# Minibinder mutations against an MBG domain-containing protein

The target is an MBG domain-containing protein: MINPATYNITAYQGATYDLNMTWAIGGTAVNLTGYTAAMQVKENASSTASVLSLTNGSGITLGGTAGTIAISVSAITMGSATPGNYVYDLELNSGGQVTRLIQGGFAIQAEVTK

The starting minibinder is: SIKLEDVELLGDVDKYSVTVDENNDEVSITFDKELKKGETVVAIVRYLDGDELKEYTLILTRN

Modelled complex:
């Protein structure tokens, strides 16, 4: 089993954060048509509350046959998040099969200038 | 069973760690550097699943 890649994120309160991914198997982009996606940012894996909660159509855009996953947190959404050091993962779901592509730390840094 | 054959990193990544637990059939990659805006990394993982060579690719891009 291939575990999710660990990629640690630093974001800044009040600033847009974008990250784009492409997933391929055997040199062929995975067709993401019909997939759902979710990414939650929490204090720890067992937390019930999320500081950020992204889904396909709300912060995540899936690129169908291109195999792309575009993650975008708007400046307004990031501005409403409490600064802190969090953890996240990104899950894709196709017909109940869940694949976790990346996970790691998610730090949200406070604004100094207001 | 899973046996790691190769990890290829291309692009703007100069540090990574790979963990292999063949007893539990697990492979994990850690990127030790966060990408700056405009940077891209391609991670290509090649492994044996039994006797079959398999490959997956993850491309990360910061805008």
């Amino acid at each position: 089993m291939i575990n999710p890649a660990t990629y640690n994120i630093t974001a800044y309160q009040g600033a847009t954060y974008d990250l784009n991914m492409t997933w391929a198997i055997g040199g062929t982009a995975v067709n993401l048509t019909g997939y759902t996606a979710a990414m939650q940012v929490k204090e720890n894996a067992s937390s019930t509350a999320s500081v950020l909660s992204l889904t396909n159509g709300s912060g995540i855009t899936l690129g169908g046959t291109a195999g792309t996953i575009a993650i975008s947190v708007s400046a307004i959404t990031m501005g409403s998040a409490t600064p802190g050091n969090y953890v996240y993962d990104l899950e894709l779901n196709s017909g109940g099969q869940v694949t976790r592509l990346i996970q790691g730390g998610f730090a949200i840094q406070a604004e100094v200038t207001k | 069973s899973i046996k790691l054959e190769d990890v290829e990193l291309l692009g703007d990544v100069d540090k990574y760690s790979v963990t292999v637990d063949e007893n539990n059939d697990e492979v994990s990659i850690t990127f030790d550097k966060e990408l700056k805006k405009g940077e891209t990394v391609v991670a290509i993982v090649r492994y044996l699943d039994g006797d079959e060579l398999k490959e997956y690719t993850l491309i990360l891009t910061r805008n």

All structures and outcomes here are computed predictions, and none has been measured in an experiment.

## Glu34Ser

Does Glu34Ser in the binder strengthen or weaken the complex with the target? It is predicted to strengthen it.

In a binder loop, Glu34 lies against target Tyr7, Ile9 and Thr10 and hydrogen-bonds to Thr10. Serine trades these contacts for a hydrogen bond to the backbone of target Asn8, which may suit its short reach. This mutant becomes the baseline, the design on which further mutations are made and judged.

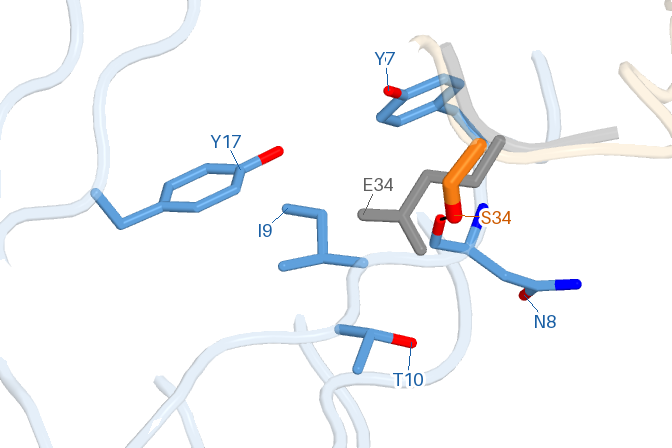
Glu34Ser near target Tyr7 to Thr10, with the old side chain gray, the new one orange and target residues blue. The close-ups each come from a single predicted structure, whose polar contacts are dashed; only those that persist from model to model count as bonds in the text.

## Ile2Asn/Tyr56Leu/Thr57Met

Is Ile2Asn/Tyr56Leu/Thr57Met a better binder, a worse one or equivalent? It is predicted to be far worse, so the baseline stays.

Binder Asn2 meets target Met1 more fully, Leu56 still touches target Ile2, and Met57 adds side-chain contact to its backbone bond with target Ala24. Losing the aromatic ring at 56 may outweigh these additions, but the mutations' effects cannot be separated.

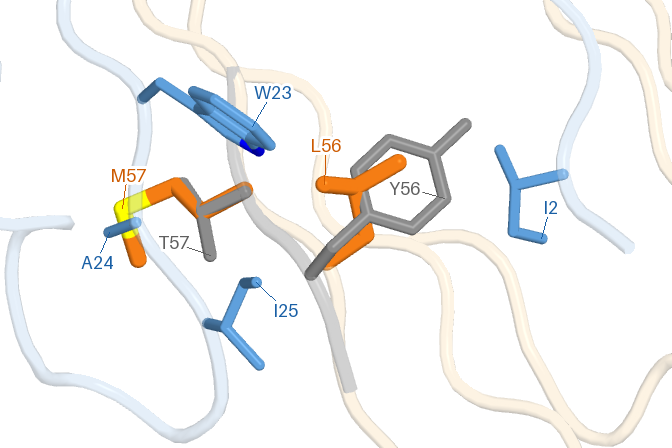
Tyr56Leu and Thr57Met with target Ile2, Trp23, Ala24 and Ile25.

## Glu55Ser

Could Glu55Ser weaken the interaction? That is unlikely; predicted binding stays similar, and the baseline keeps Glu55.

The backbone bond to target Gly26 survives, while a hydrogen bond to the backbone of target Gly27 gives way to one with Gly26. The exchange appears to be roughly even.

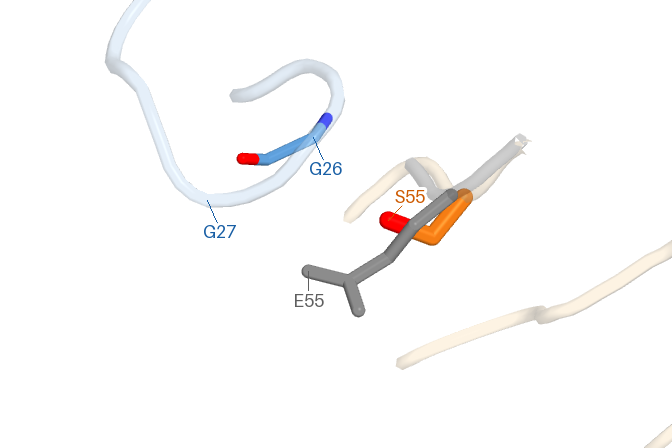
Glu55Ser beside target Gly26 and Gly27.

## Ile2Leu/Glu55Trp/Thr57Trp

If Ile2Leu/Glu55Trp/Thr57Trp were the only difference from the baseline, would binding remain the same? No, it is expected to fall sharply, and the mutant is set aside.

Binder Leu2 gains contact with target Met1, Trp55 with target Gly26, and Trp57 with target Ala24 and Gly27. Backbone pairing persists, but the Glu55 bond to target Gly27 disappears. Such small target residues may offer large rings little shelter, though no single mutation can be blamed.

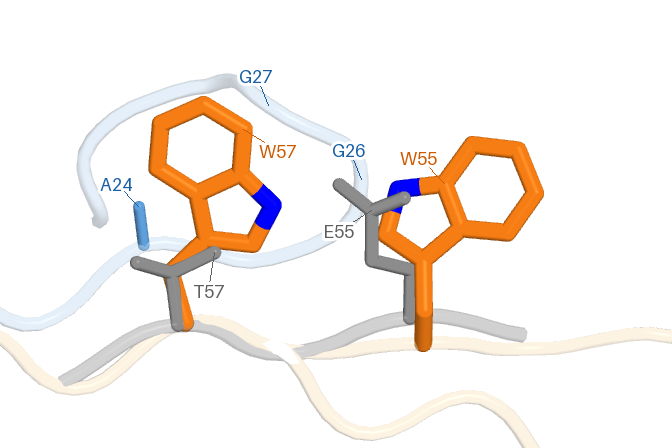
Glu55Trp and Thr57Trp with target Ala24, Gly26 and Gly27.

## Thr61Leu

What is the expected outcome of Thr61Leu? Binding is probably diminished, so Thr61 stays.

Both residues pair with the backbone of target Asn20, and binder Ile2 gains contact with target Met1, so the contacts do not explain the loss. Threonine branches at its beta carbon, a shape that favors strands and may help here.

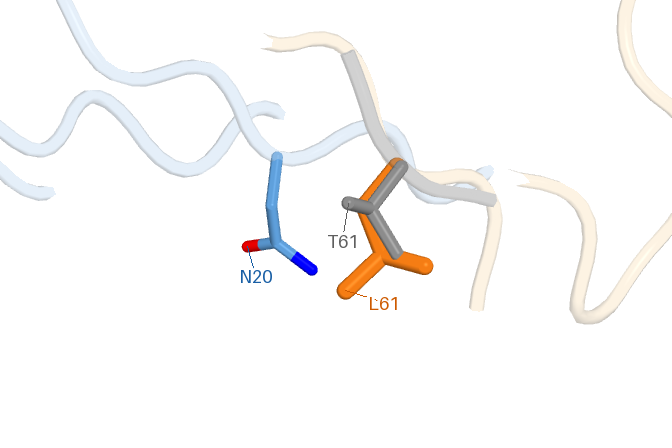
Thr61Leu beside target Asn20.

## Arg62Val

What happens to binding with Arg62Val? It is predicted to get much weaker, and Arg62 is retained.

The binder's arginine stretches along target Tyr17 and Leu19 and hydrogen-bonds to the backbone of Asp18. Valine only grazes this patch, probably because it lacks both the length and the polar tip.

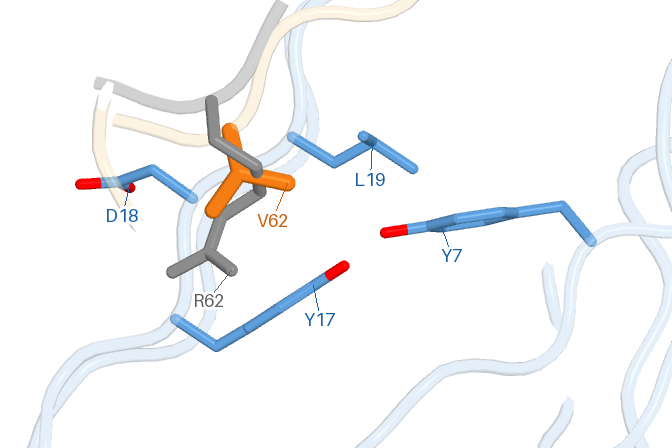
Arg62Val with target Tyr7, Tyr17, Asp18 and Leu19.

## Tyr56Phe/Thr57Asn/Leu58Asn

Does Tyr56Phe/Thr57Asn/Leu58Asn strengthen or weaken the complex? It is predicted to weaken it greatly and is dropped.

In the baseline, binder Tyr56 touches target Ile2, Thr57 pairs with target Ala24, and Leu58 rests against target Trp23. The mutant cannot be placed reliably, so its contacts are unknown. Asparagine is polar and a poor strand former, which could unsettle this segment.

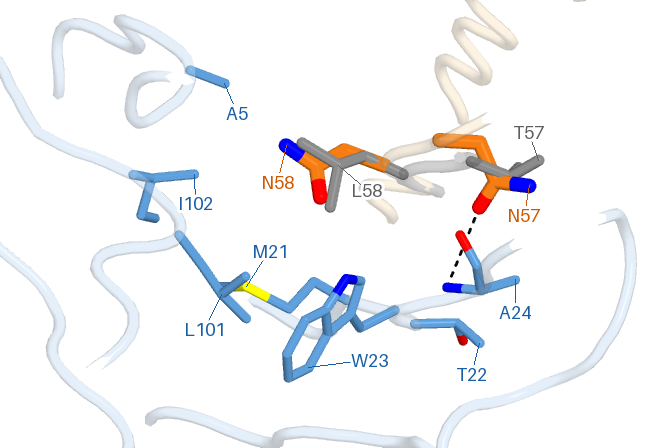
Thr57Asn and Leu58Asn with target Met21 to Ala24, Leu101 and Ile102.

## Val27Ile

Is Val27Ile a better binder, a worse one or equivalent? It is predicted to be better, and Ile27 joins the baseline.

Both residues bond to the backbone of target Met1 and Asn3 and lie against target Ile2. Elsewhere, binder Leu58 now reaches target Leu101. Isoleucine's extra carbon may fill space more snugly while preserving beta branching.

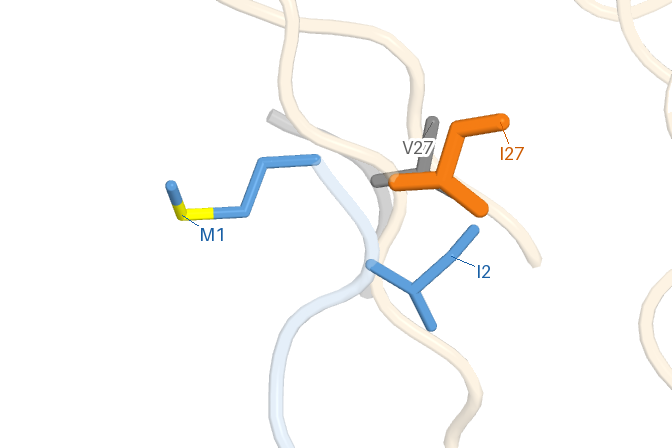
Val27Ile beside target Met1 and Ile2.

## Ser28Gln/Ser34Glu

Could Ser28Gln/Ser34Glu weaken the interaction? That is unlikely; it is expected to strengthen it, and both mutations carry forward.

Binder Gln28 keeps serine's hydrogen bond to target Asn3 and adds bonds to Thr6 and the Pro4 backbone. Binder Glu34 leaves target Asn8 and returns to Ile9 and Thr10. Serine was favored at 34 earlier, but here neither mutation's share is isolated.

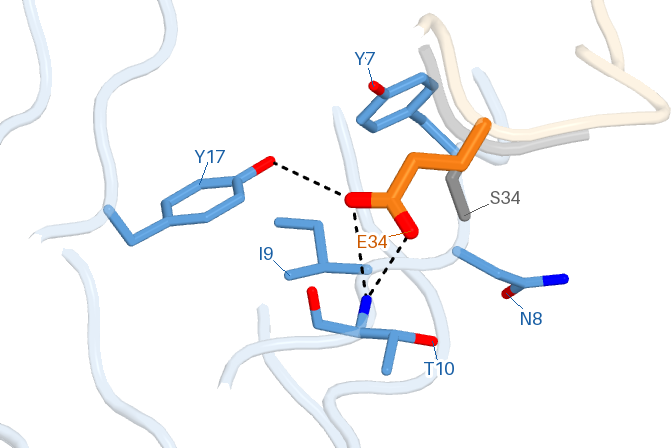
Ser34Glu with target Tyr7 to Thr10 and Tyr17.

## Asn63Tyr

If Asn63Tyr were the only difference from the baseline, would binding remain the same? Yes, it is predicted to be about the same, and Asn63 stays.

Asparagine touches target Asp18 and hydrogen-bonds to target Asn20, whereas tyrosine simply leans on Asn20. The binder's last residue may be mobile enough to accept either arrangement.

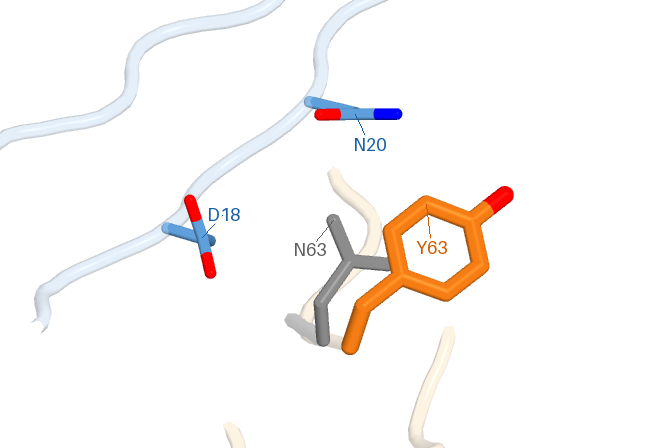
Asn63Tyr near target Asp18 and Asn20.

## Tyr56Phe

What is the expected outcome of Tyr56Phe? Binding is probably reduced, so the baseline keeps tyrosine.

Both rings contact target Ile2 and Trp23, and phenylalanine also reaches Leu101. These contacts do not account for the loss, but the only chemical difference is tyrosine's hydroxyl, which suggests that a polar tip is useful here.

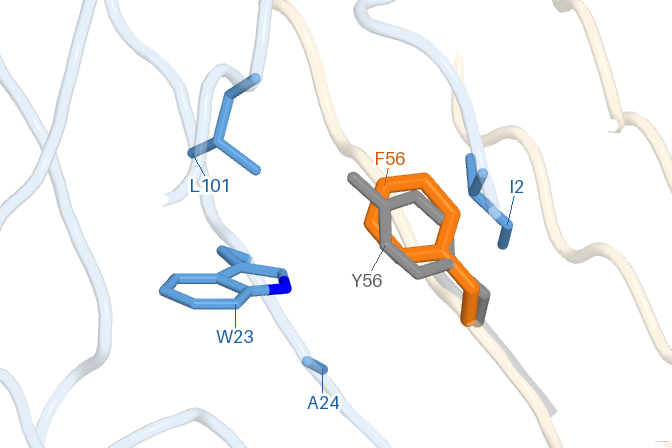
Tyr56Phe among target Ile2, Trp23, Ala24 and Leu101.

## Asp25Tyr/Tyr56Phe

What happens to binding with Asp25Tyr/Tyr56Phe? Modelled binding gets much weaker, and neither mutation is kept.

Binder residue 25 retains its backbone bond to target Met1, and residue 56 still meets target Ile2 and Trp23. The loss exceeds that of Tyr56Phe alone, implicating Asp25Tyr, although the contacts show no cause. Aspartate may suit the shape of the binder loop better.

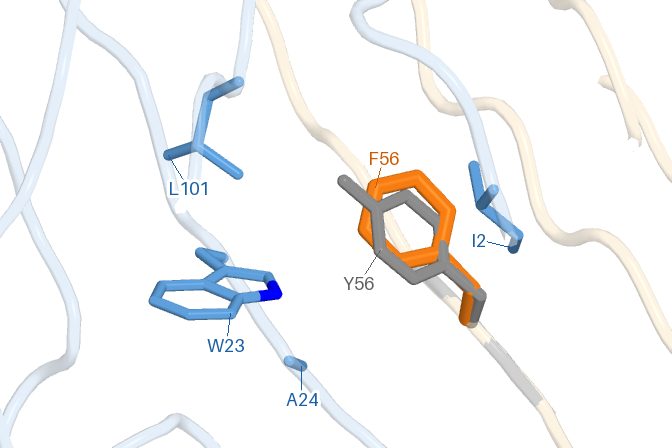
The Tyr56Phe mutation of this pair, with target Ile2, Trp23, Ala24 and Leu101.

## Ile27Met/Glu55Asp/Leu60Tyr

Does Ile27Met/Glu55Asp/Leu60Tyr strengthen or weaken the complex? It is predicted to weaken it severely, leaving the baseline unchanged.

Beforehand, binder Ile27 touches target Ile2, Glu55 bonds to target Gly26 and Gly27, and Leu60 sits against target Tyr7 and Met21. No dependable arrangement emerges for the mutant. Crowding by Tyr60 is one possibility, but any of the mutations could contribute.

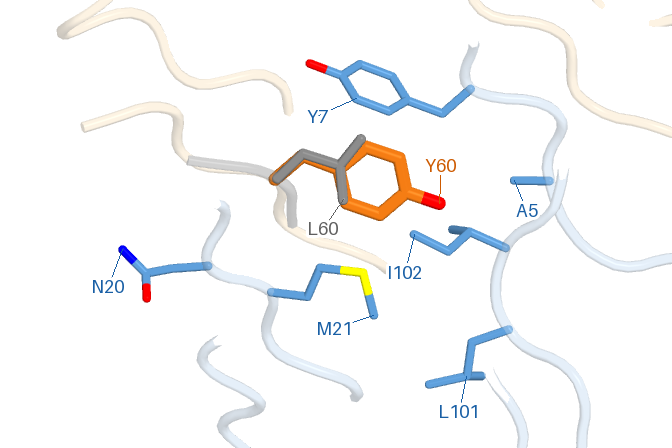
Leu60Tyr with target Ala5, Tyr7, Asn20, Met21, Leu101 and Ile102.

## Ile27Thr

Is Ile27Thr a better binder, a worse one or equivalent? It is computed to be worse, so Ile27 remains.

Threonine keeps contact with target Ile2 and Asn3, but binder residues 25 and 27 both lose their backbone bonds to target Met1. Binder Glu55 also loses its bond to target Gly27, and Tyr56 its contact with target Trp23. Beta branching alone seems insufficient without a fully nonpolar side chain.

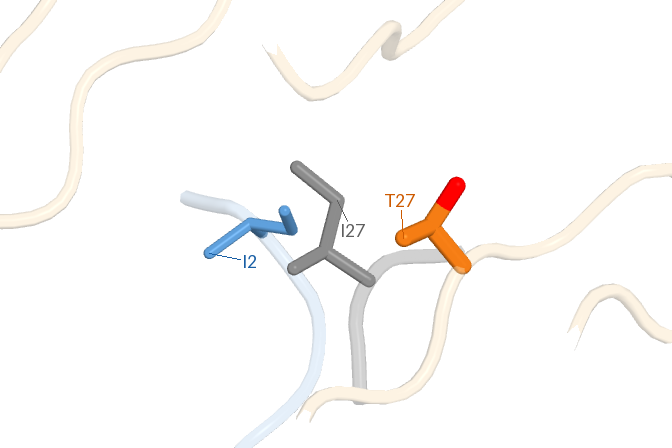
Ile27Thr beside target Ile2, with the old binder overlaid on the new pose.

## Gln28Met

Could Gln28Met weaken the interaction? Yes, it is predicted to, and it is not adopted.

Methionine touches target Asn3 but lacks glutamine's hydrogen bonds to Asn3, Pro4 and Thr6. Binder Asn63 also loses its bond to target Asn20. Position 28 appears to prefer a side chain that can hydrogen-bond.

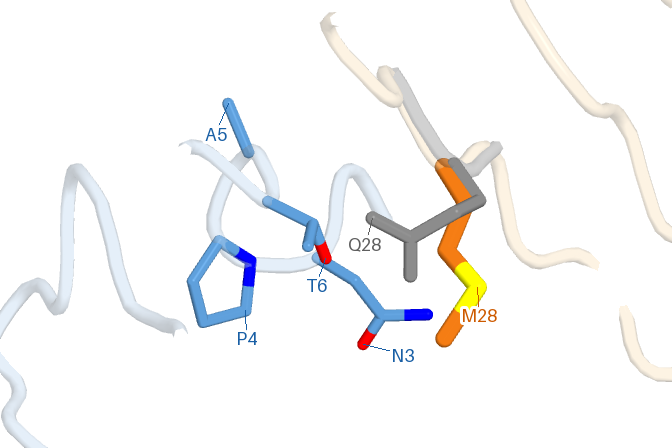
Gln28Met alongside target Asn3 to Thr6.

## Lys15Arg/Gln28Ser/Asp32Leu

If Lys15Arg/Gln28Ser/Asp32Leu were the only difference from the baseline, would binding remain the same? No, it is expected to increase, and this mutant becomes the baseline.

Binder Ser28 keeps only the bond to target Asn3, and positions 15 and 32 have no lasting target contact before or after. Elsewhere, binder Tyr56 gains a hydrogen bond to target Trp23, and Leu58 settles against target Trp23 and Leu101. The benefit may be indirect and cannot be assigned to one mutation.

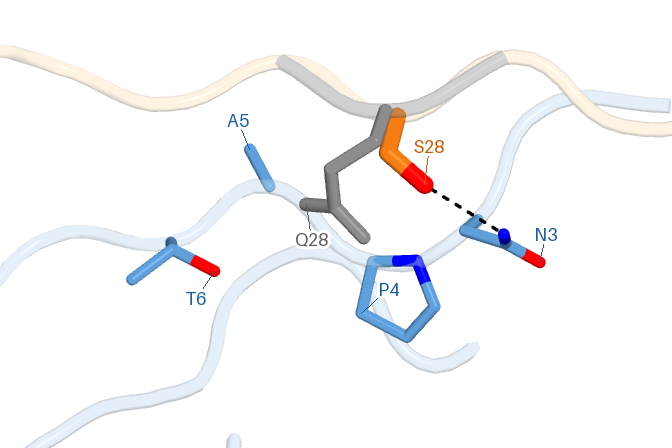
Gln28Ser alongside target Asn3 to Thr6.

## Leu58Val

What is the expected outcome of Leu58Val? Binding is probably greatly diminished, so Leu58 stays.

Valine touches target Met21 instead of Trp23 and Leu101, and binder Tyr56 loses its hydrogen bond to target Trp23. The shorter side chain apparently cannot span this hydrophobic patch.

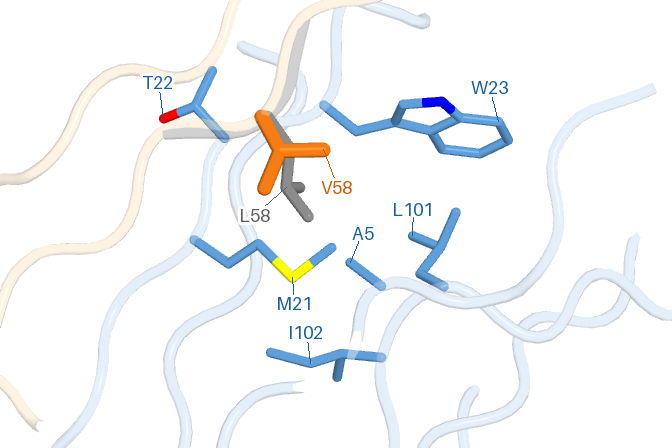
Leu58Val with target Ala5, Met21 to Trp23, Leu101 and Ile102.

## Ile59Tyr

What happens to binding with Ile59Tyr? It is predicted to get far weaker, and Ile59 is retained.

Both residues lie against target Thr22 and pair with its backbone, leaving the loss unexplained by contacts. A compact, beta-branched residue may support the binder strand better.

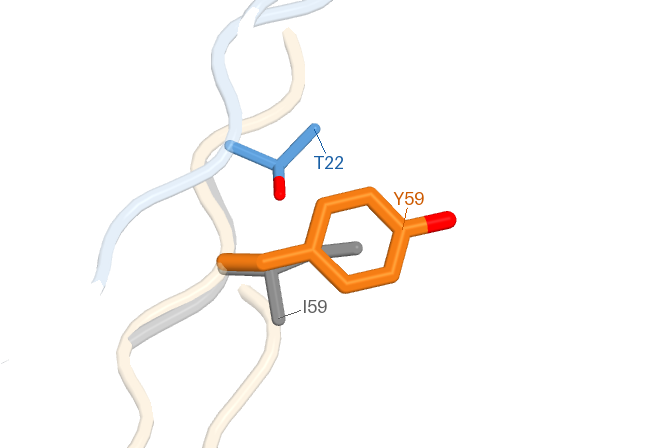
Ile59Tyr beside target Thr22.

## Ile27Val/Leu35Tyr/Glu55Arg

Does Ile27Val/Leu35Tyr/Glu55Arg strengthen or weaken the complex? It is predicted to weaken it, so the baseline stands.

Binder Val27 preserves the contacts with target Met1 to Asn3, Tyr35 preserves those with target Tyr7, and Arg55 adds side-chain contact with target Gly26. Reversing the favorable Val27Ile may contribute, but its effect is not isolated here.

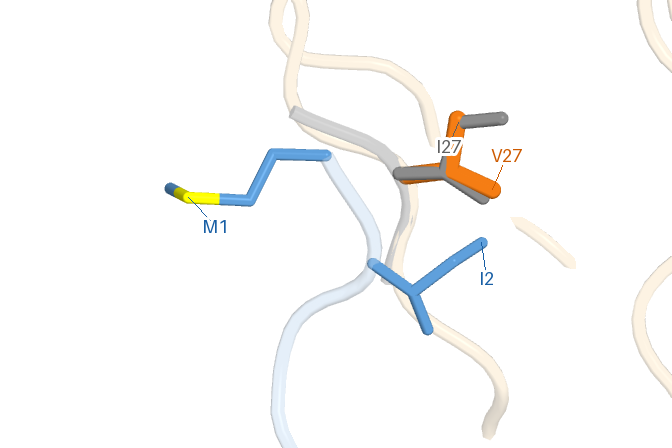
Ile27Val beside target Met1 and Ile2.

## The resulting design

The best design overall is the Lys15Arg/Gln28Ser/Asp32Leu mutant: SIKLEDVELLGDVDRYSVTVDENNDEISITFLKELKKGETVVAIVRYLDGDELKEYTLILTRN

It differs from the start by Lys15Arg/Val27Ile/Asp32Leu, since positions 28 and 34 return to their starting residues. It is predicted to bind far better than the start, with a confidently modelled interface.

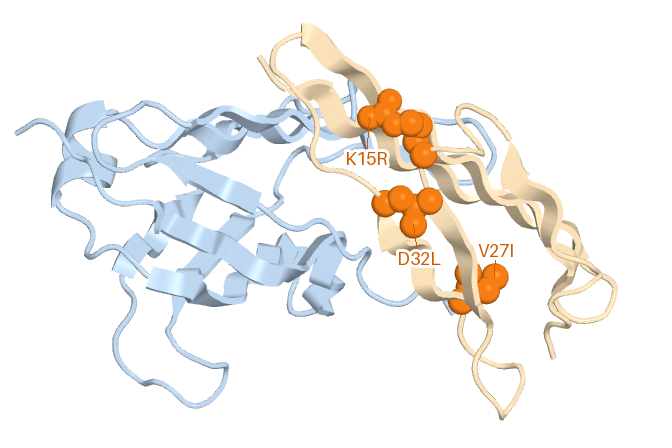
The whole final complex, with the target pale blue, the binder pale orange and side chains that differ from the start as orange spheres.

## What this target wants from a binder

The predictions favor backbone pairing along two binder strands: residues 27 to 31 against target Met1 to Thr6, and residues 55 to 61 against target Asn20 to Gly26.

On the first, they favor nonpolar, beta-branched Ile27 against target Ile2, and a hydrogen-bonding serine or glutamine at 28 facing target Asn3. Binder Phe31 and the nearby loop residue Leu35 cover target Tyr7, though neither is varied alone.

On the second, they favor Tyr56 with its hydroxyl near target Trp23, Leu58 reaching target Trp23 and Leu101, and beta-branched Ile59 and Thr61. Binder Leu60 meets target Tyr7 and Met21, while the long, polar-tipped Arg62 engages target Tyr17 to Leu19. Binder positions 55 and 63 tolerate serine and tyrosine respectively.

The predictions argue against shortening binder residues 58 or 62 to valine, removing the hydroxyl at 56, or placing threonine at 27, methionine at 28, leucine at 61, or tyrosine at 59 and probably 25. Added bulk and extra contacts do not by themselves improve predicted binding.